Engineer: What is the starting design, and how does it sit on its target?

Analyst: It is an antibody Fv against a lysozyme inhibitor LprI-like N-terminal domain-containing protein from Pseudomonadota. Every structure and binding outcome here is a computational prediction, not a measurement.

Engineer: The target sequence is: MKSLPPALALLAIATLAQAQEPTYNPAYAACMDKAGGVTAGMIDCIGTELATQDRRLNAAYRTLGQNLTPERRQRLQRTQRLWLQYRDANCDFYADPDGGSLARVAANECVLRETTERAAELERLR

The starting Fv is: VH: EVQLVQSGAEVKKPGSSVKVSCKASGYPIISSYMHWVRQAPGQGLEWIGEIDGRDGSTKYNQKFKDRATLTVDKSTSTAYMELSSLRSEDTAVYYCARSRPFADERIFYVWGQGTLVTVSS VL: DIQMTQSPSSVSASVGDRVTITCKASQSIDDDLAWYQQKPGKSPKLLIYKQGNLESGVPSRFSDSGSGTDFTLTISSLQPEDFATYFCQQLYSPPTTFGGGTKVEIK

Predicted starting complex, target first:
């Protein structure tokens, strides 16, 4: 019996991990590269992308709601409000006051990631 | 807890301008719209406009469109409202307020403490 | 602009009383309404919005009703801390507009 070489198994694991990353606009990666690890620049990049993903989320929410009964639309609204409270509380947990500039970046990235993933989720529910 | 802390009271002459600041603490300004609302003495509330701190886009109440300017400094998490060509009827407490970015709603869940602007000769 | 008319302009009531405040819109605004409480010298505080959505930390004695043009805020059993002015706000179309307020005084 021939098993896969260890190097091939490791490559397969890395491929699966990357498939879970959110998809951002190409301008985001370019912005982060230009920031060069500087906290203020990184937060600006995150904020610009978040404005785009927020508009995407709101569009997905509106489109999904248009095809629902009034009862299901009310349930979607309640669900989305709970999700927003969860996102804010979860990402605020990342804002450790003792974690310095890295904690601030992590908190902002959390908001971007959660918003982007929720937009994709609502788009899939159409 | 998220707080909005505004600049102090101002006394202005007719025809001048005022610029009120609103600093957000505990949460990045990039996560929601910032609104400005005023309240004249003994009067109700009046919406001036809104700004998205992420891309600087604004919308104004038509009543104020020619005199009000909203801006944001993301590096300091501070929003500003400038009102020009002041008149005595502009005497009011000016509030900044945040709305949730959910479905473009203008529900103001956090308010600054208010800034009294007095316009007198 | 949508005009929001509140009544009464003031009311005096005793602790334990049921207080009802009315808000009328100049056109239908569906259920796009919010209510705020403002205590003297303080900024407004969100109470309830869009028919039955009570903001976190707001006591259950506060409730709202109505749709279209006629809306009410009810305080089922008035407490001493409810002394304040109350405002409605329409969320239906820009510019968002507020009612003139109702002052609730505790006897």
């Amino acid at each position: 019996m021939k098993s896969l070489p260890p190097a091939l198994a490791l490559l397969a694991i890395a491929t699966l991990a990357q498939a879970q990353e959110p998809t951002y606009n190409p301008a985001y990666a370019a912005c982060m590269d230009k920031a060069g690890g500087v906290t203020a620049g990184m937060i600006d990049c995150i904020g610009t992308e978040l404005a785009t993903q927020d508009r995407r989320l709101n569009a997905a929410y509106r489109t999904l709601g248009q095809n629902l009964t009034p009862e299901r639309r009310q349930r979607l609204q309640r669900t989305q409000r709970l999700w927003l409270q969860y996102r804010d509380a979860n990402c605020d947990f990342y804002a450790d006051p003792d974690g310095g500039s890295l904690a601030r970046v992590a908190a902002n990235e959390c908001v971007l990631r959660e918003t982007t993933e929720r937009a994709a989720e609502l788009e899939r529910l159409r | 807890e998220v707080q909005l802390v505004q600049s102090g009271a101002e006394v202005k002459k007719p025809g001048s301008s005022v610029k009120v600041s609103c600093k957000a603490s505990g949460y990045p300004i990039i996560s929601s719209y910032m609104h400005w609302v005023r309240q004249a003495p003994g009067q109700g509330l009046e919406w001036i406009g809104e700004i998205d701190g992420r891309d600087g886009s604004t919308k104004y109440n038509q009543k104020f469109k020619d005199r009000a300017t909203l801006t944001v400094d993301k590096s300091t998490s501070t929003a500003y409202m400038e009102l020009s060509s002041l008149r005595s009827e502009d005497t009011a407490v000016y509030y900044c307020a945040r709305s949730r970015p959910f479905a473009d709603e203008r529900i103001f869940y956090v308010w600054g403490q208010g800034t009294l602007v007095t316009v007198s000769s | 602009d949508i005009q929001m008319t509140q009544s009464p302009s003031s009311v005096s009531a005793s602790v334990g009383d049921r207080v009802t405040i009315t808000c009328k819109a100049s056109q239908s605004i569906d259920d796009d309404l919010a209510w705020y409480q403002q205590k003297p010298g303080k900024s407004p505080k969100l109470l309830i919005y869009k028919q039955g959505n009570l903001e976190s930390g707001v006591p259950s004695r506060f409730s709202d009703s109505g749709s279209g043009t006629d809306f009410t805020l009810t305080i089922s059993s008035l407490q001493p801390e409810d002394f304040a002015t109350y405002f409605c706000q329409q969320l239906y179309s820009p510019p968002t507009t507020f009612g003139g307020g109702t002052k609730v005084e505790i006897k």

Analyst: Numbering is sequential along each chain. HC and LC mark the binder's heavy and light chains, and unprefixed residues are the target's. In CDR-H1, HC Y27 hydrogen-bonds to D88 and HC P28 rests against N108. In CDR-H2, HC R54 and HC D55 form salt bridges with D54 and R55. CDR-H3 lies across N58, Y61, Q77, Q80 and L84, while LC Y49 and LC N53 meet R81.

Engineer: What does HC R100→Y do, in CDR-H3?

Analyst: By the model, this design is far more likely to bind, and it becomes the running best. Both side chains lie against L84, but an aromatic ring probably suits that leucine better than a charged group does. Elsewhere, HC Y27 settles against D88, HC I30 reaches N108, and HC R98 gains a salt bridge with D88.

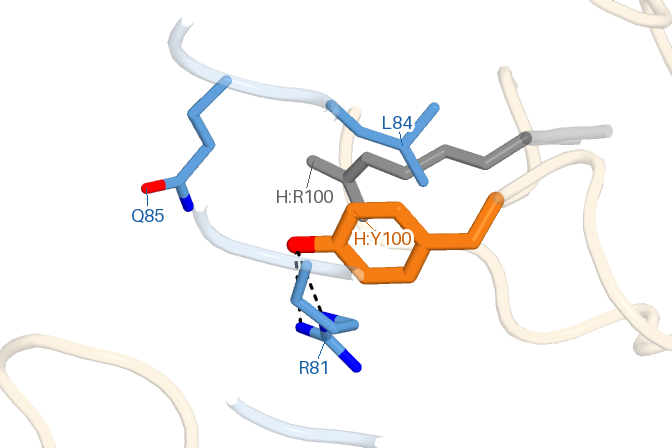
HC R100→Y is shown with the old side chain gray, the new one orange, and target R81, L84 and Q85 blue. In every panel, a dashed line is a polar contact in that particular model; the discussion ignores those that don't recur across predictions.

Engineer: What about HC S31→Q + LC Y49→E?

Analyst: Binding becomes far less likely in the prediction, so neither is kept. In the running best, HC S31 touches V111 and makes a backbone hydrogen bond with R87, while framework residue LC Y49 hydrogen-bonds to R81. The variant cannot be placed reliably, so its contacts offer no explanation.

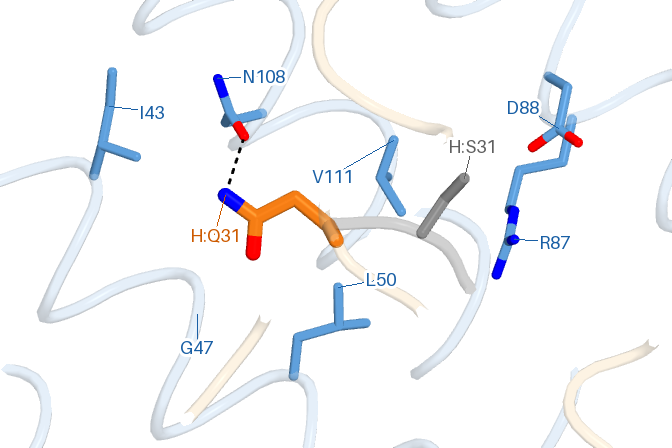
HC S31→Q is shown near target R87, D88 and V111.

Engineer: And HC I30→T + HC R98→Y?

Analyst: The model makes this design far less likely to bind than the running best. HC I30 lies against L50 and N108, and HC R98 pairs with D88 despite the nearby positive R87. The new pose is uncertain, but a smaller, polar residue at one site and a lost charge at the other could both hurt.

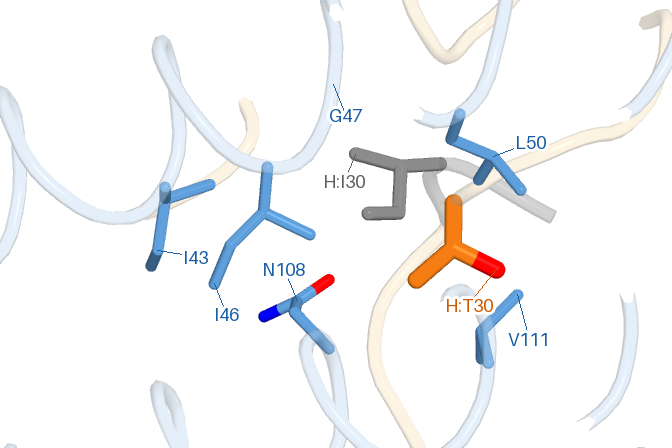
HC I30→T is laid onto the earlier design's pose, near target L50, N108 and V111.

Engineer: How does HC G26→Y + HC Y109→R fare?

Analyst: It is less likely to bind, by the model, and is dropped. HC G26 only grazes D88 and D92, whereas the tyrosine reaches A95. HC Y109 has no steady contact, and its replacement puts a positive charge near R81, which probably repels it. Backbone hydrogen bonds from HC S31 to R87 and HC A103 to N58 disappear, as does the salt bridge from HC D104 to R62.

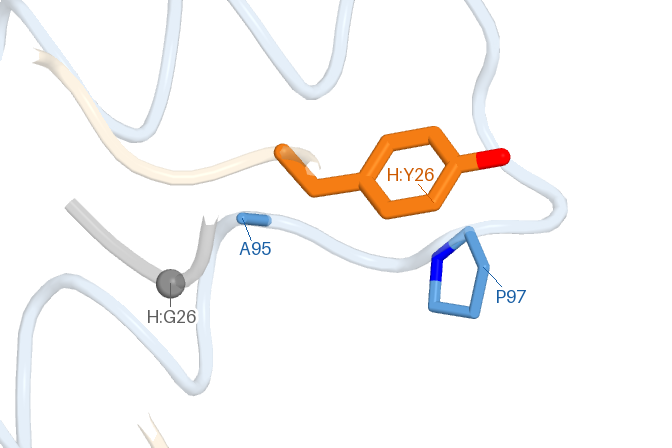
HC G26→Y is shown near target A95 and P97, with the old binder laid onto the new pose.

Engineer: What happens with HC I30→R + LC Y49→Q?

Analyst: Predicted binding is far less likely, and the running best stands. No dependable pose emerges. Arginine may fit poorly where isoleucine meets L50, or glutamine may fail to replace tyrosine at R81, but the two effects cannot be separated.

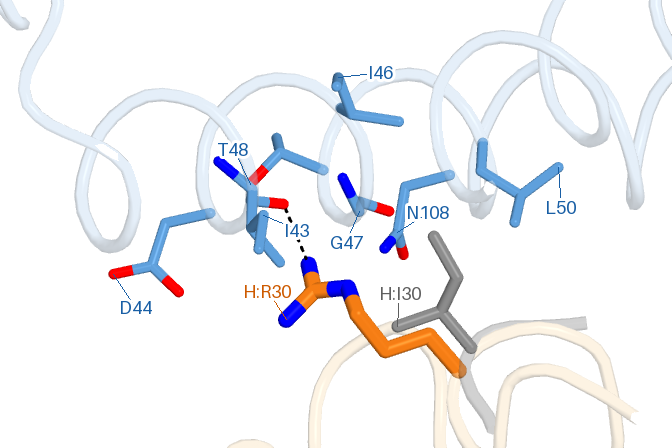
HC I30→R is shown near target I43, G47, L50 and N108.

Engineer: And HC A103→R + LC Q51→A?

Analyst: This pair is also far less likely to bind, by the model. HC A103 sits against Y61 with a backbone hydrogen bond to N58; arginine merely brushes N58, suggesting it is too bulky there. HC Y27 also loses its packing against D88. In CDR-L2, LC A51 preserves the backbone hydrogen bond to Q74, so the heavy-chain substitution is the likelier cause.

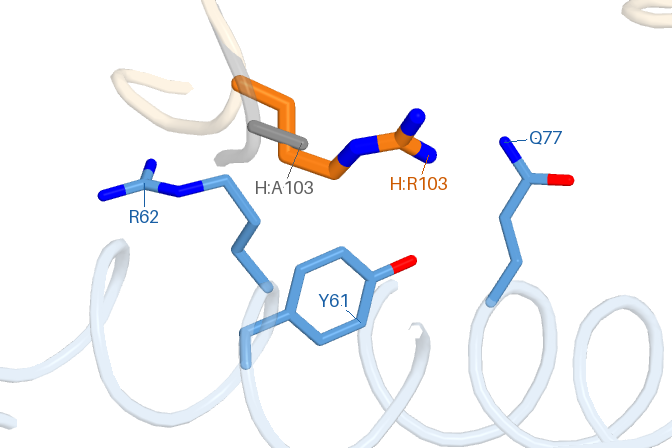
HC A103→R is shown near target Y61, R62 and Q77.

Engineer: What does HC F102→L do alone?

Analyst: The model finds it more likely to bind, making it the running best. Leucine keeps this CDR-H3 position against Q80 and L84 but gives up Y61. A smaller hydrophobic side chain may sit more easily in this version of the loop, though the contacts do not explain the gain.

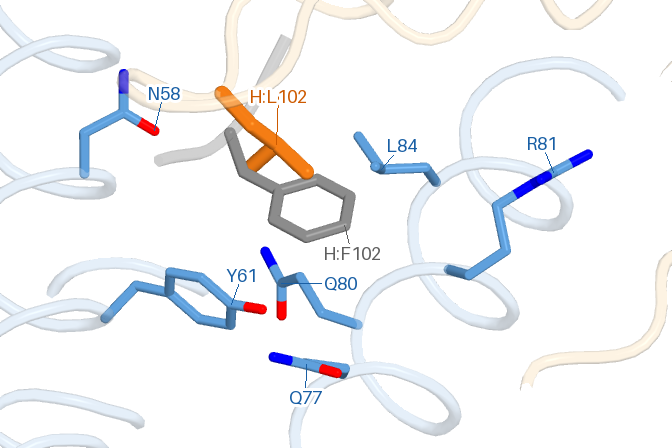
HC F102→L is shown near target Y61, Q80 and L84.

Engineer: What about HC L102→F + LC G52→D?

Analyst: It is predicted to be about as likely to bind, so the running best keeps HC L102. Phenylalanine regains Y61, and LC D52 skims Q74 and R78 where glycine skims only Q74. Since phenylalanine alone ranks below leucine, the aspartate may compensate, perhaps through attraction to R78.

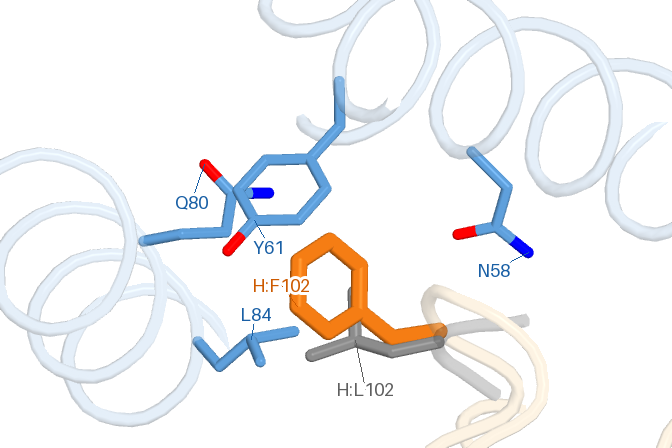
HC L102→F is shown near target N58, Y61, Q80 and L84.

Engineer: How does HC G26→R + HC S31→Q compare?

Analyst: By the model, it is far less likely to bind. HC Q31 retains serine's contacts with R87 and V111, and HC R26 hardly reaches D92. Between them, however, HC Y27 loses its packing on D88, and HC P28 leaves C91 and V111. Either substitution could be unsettling CDR-H1.

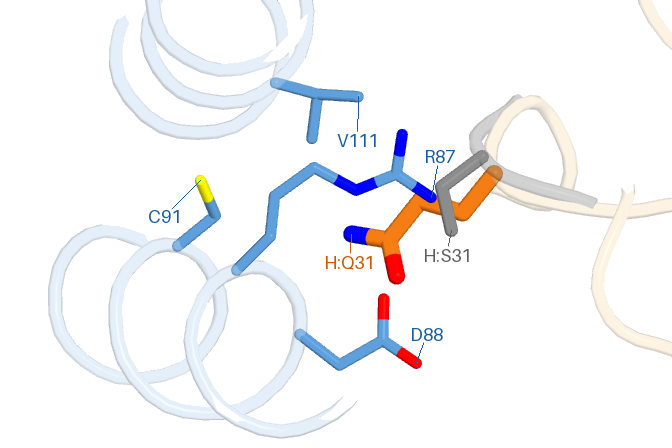
HC S31→Q is shown near target R87, D88, C91 and V111.

Engineer: And HC R54→Y, in CDR-H2?

Analyst: That substitution makes modelled binding far less likely. Arginine stretches along G47, L50 and A51 and forms a salt bridge with D54. Tyrosine keeps much of the packing but offers D54 only a hydrogen bond, which suggests the charge matters. HC Y100 also loses a hydrogen bond to D88, and HC P101 trades D54 for L84.

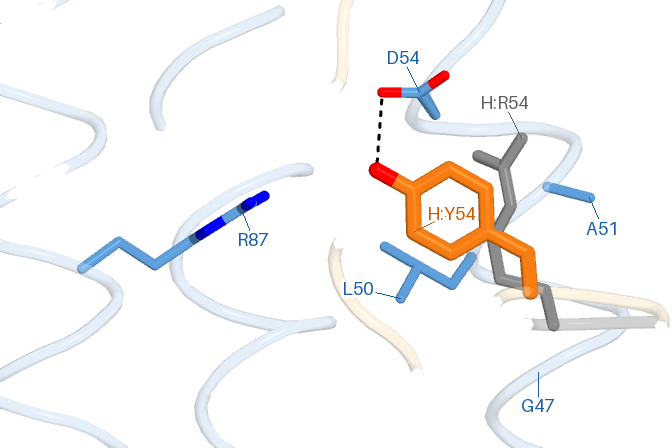
HC R54→Y is shown near target G47, L50, A51 and D54.

Engineer: What comes of HC Y109→D + LC Q51→V?

Analyst: The design is more likely to bind, by the model, and both substitutions enter the running best. HC D109 forms a salt bridge with R81, which tyrosine scarcely reaches. LC V51 gives up the backbone hydrogen bond to Q74, while LC N53 gains packing on Q74 and a hydrogen bond to R78. Charge pairing would fit the earlier setback with HC R109, though neither design isolates that position.

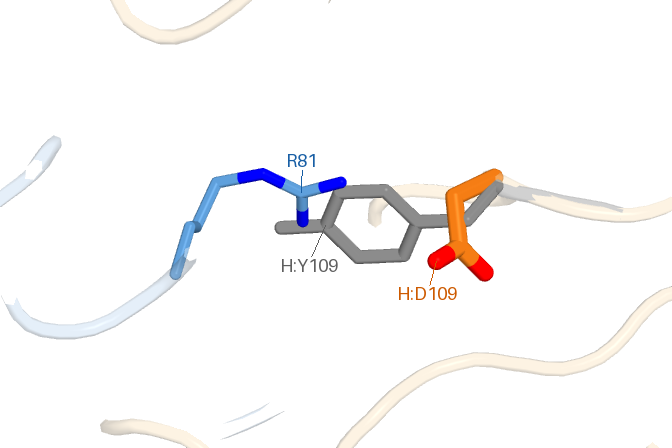
HC Y109→D is shown beside target R81.

Engineer: What about LC N53→W, in CDR-L2?

Analyst: The prediction has it far less likely to bind. Tryptophan still lies against Q74 and R78 but loses asparagine's hydrogen bonds to Q77 and R78. This polar patch seems to value those bonds over bulk, even though LC Y49 gains one to R81.

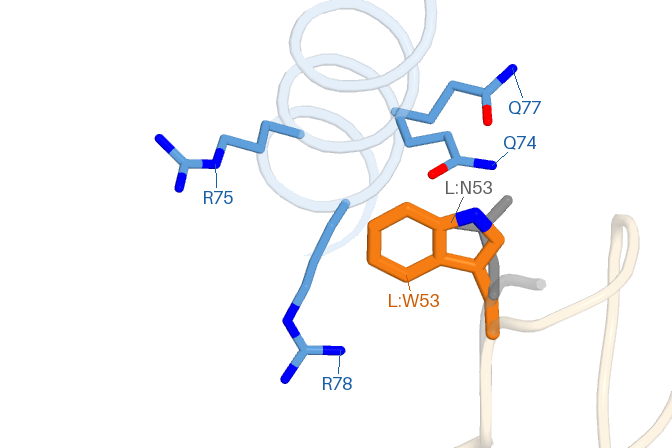
LC N53→W is shown near target Q74, R75, Q77 and R78.

Engineer: And LC N53→E?

Analyst: It is less likely to bind than the running best, by the model, so asparagine stays. Glutamate forms a salt bridge with R78, but the contacts with Q74 and Q77 go, and HC D109 loses its bridge to R81. The new charge pair apparently does not repay those losses.

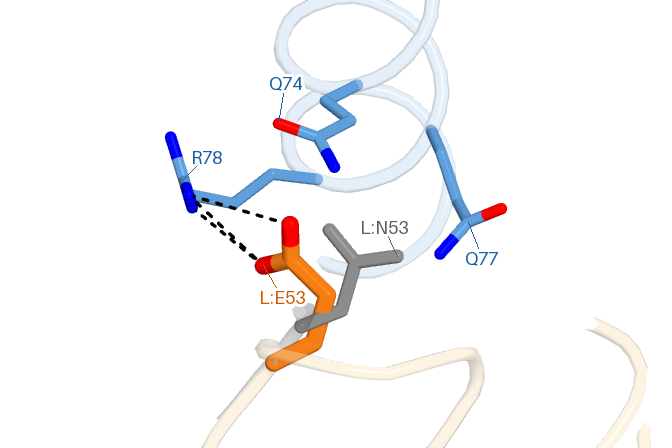
LC N53→E is shown near target Q74, Q77 and R78.

Engineer: How does HC L102→F + HC I107→F fare?

Analyst: The model rates it more likely to bind, and it becomes the running best. HC L102 lies against Y61, Q80 and L84; phenylalanine now meets D54, L57 and L84, while HC D104 hydrogen-bonds to Y61 and packs against it and Q77. HC I107 grazes R81, and HC F107 has no steady contact, so it may act by reshaping the loop. That could explain why phenylalanine sits differently from before. The costs are the hydrogen bonds from HC S31 to R87 and LC N53 to Q77, and HC R54's packing on D54.

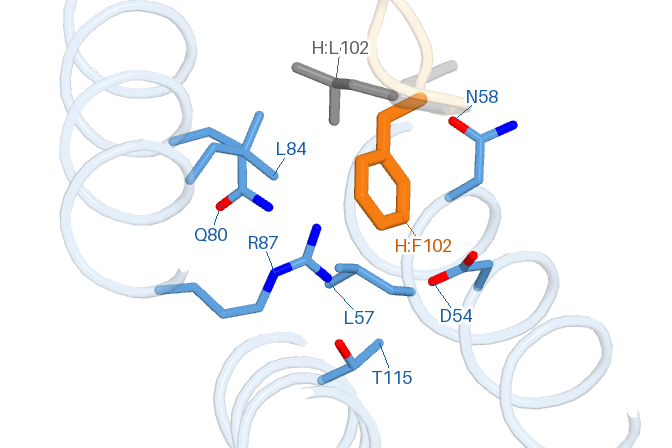
HC L102→F is shown near target D54, L57 and L84.

Engineer: Which design is best overall?

Analyst: The one carrying HC R100→Y + HC I107→F + HC Y109→D + LC Q51→V, with HC F102 as at the start. By the model, it is far more likely to bind than the starting design, and its interface is confidently predicted.

Its sequence is: VH: EVQLVQSGAEVKKPGSSVKVSCKASGYPIISSYMHWVRQAPGQGLEWIGEIDGRDGSTKYNQKFKDRATLTVDKSTSTAYMELSSLRSEDTAVYYCARSYPFADERFFDVWGQGTLVTVSS VL: DIQMTQSPSSVSASVGDRVTITCKASQSIDDDLAWYQQKPGKSPKLLIYKVGNLESGVPSRFSDSGSGTDFTLTISSLQPEDFATYFCQQLYSPPTTFGGGTKVEIK

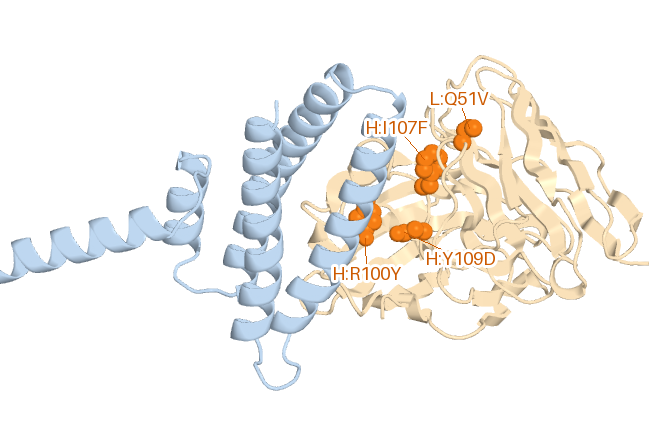
The final complex is shown with the target pale blue, the binder pale orange, and side chains that differ from the start as orange spheres.

Engineer: So what does this target want from a binder?

Analyst: The predictions favor hydrophobic packing on its helices, bordered by complementary charges. The clearest gain is aromatic HC Y100, which covers L84 and hydrogen-bonds to D88. Nearby, they favor a hydrophobic residue at HC 102, leucine or phenylalanine depending on the loop, and probably a small one at HC 103. HC P28, HC I30 and HC S31 cover the patch formed by L50, C91, N108 and V111.

Positive HC R54, HC K74 and HC R98 face D54, D44 and D88, while acidic HC E105, HC D109 and LC E55 join LC Y49 around R81. LC 53 does best as a compact hydrogen-bonding asparagine.

The predictions disfavor trading HC R54's charge for tyrosine, or putting tryptophan or glutamate at LC 53. Less certainly, since these come in pairs, they disfavor larger residues at HC 26, 31 and 103, a positive charge at HC 109, and replacing HC I30, HC R98 or LC Y49.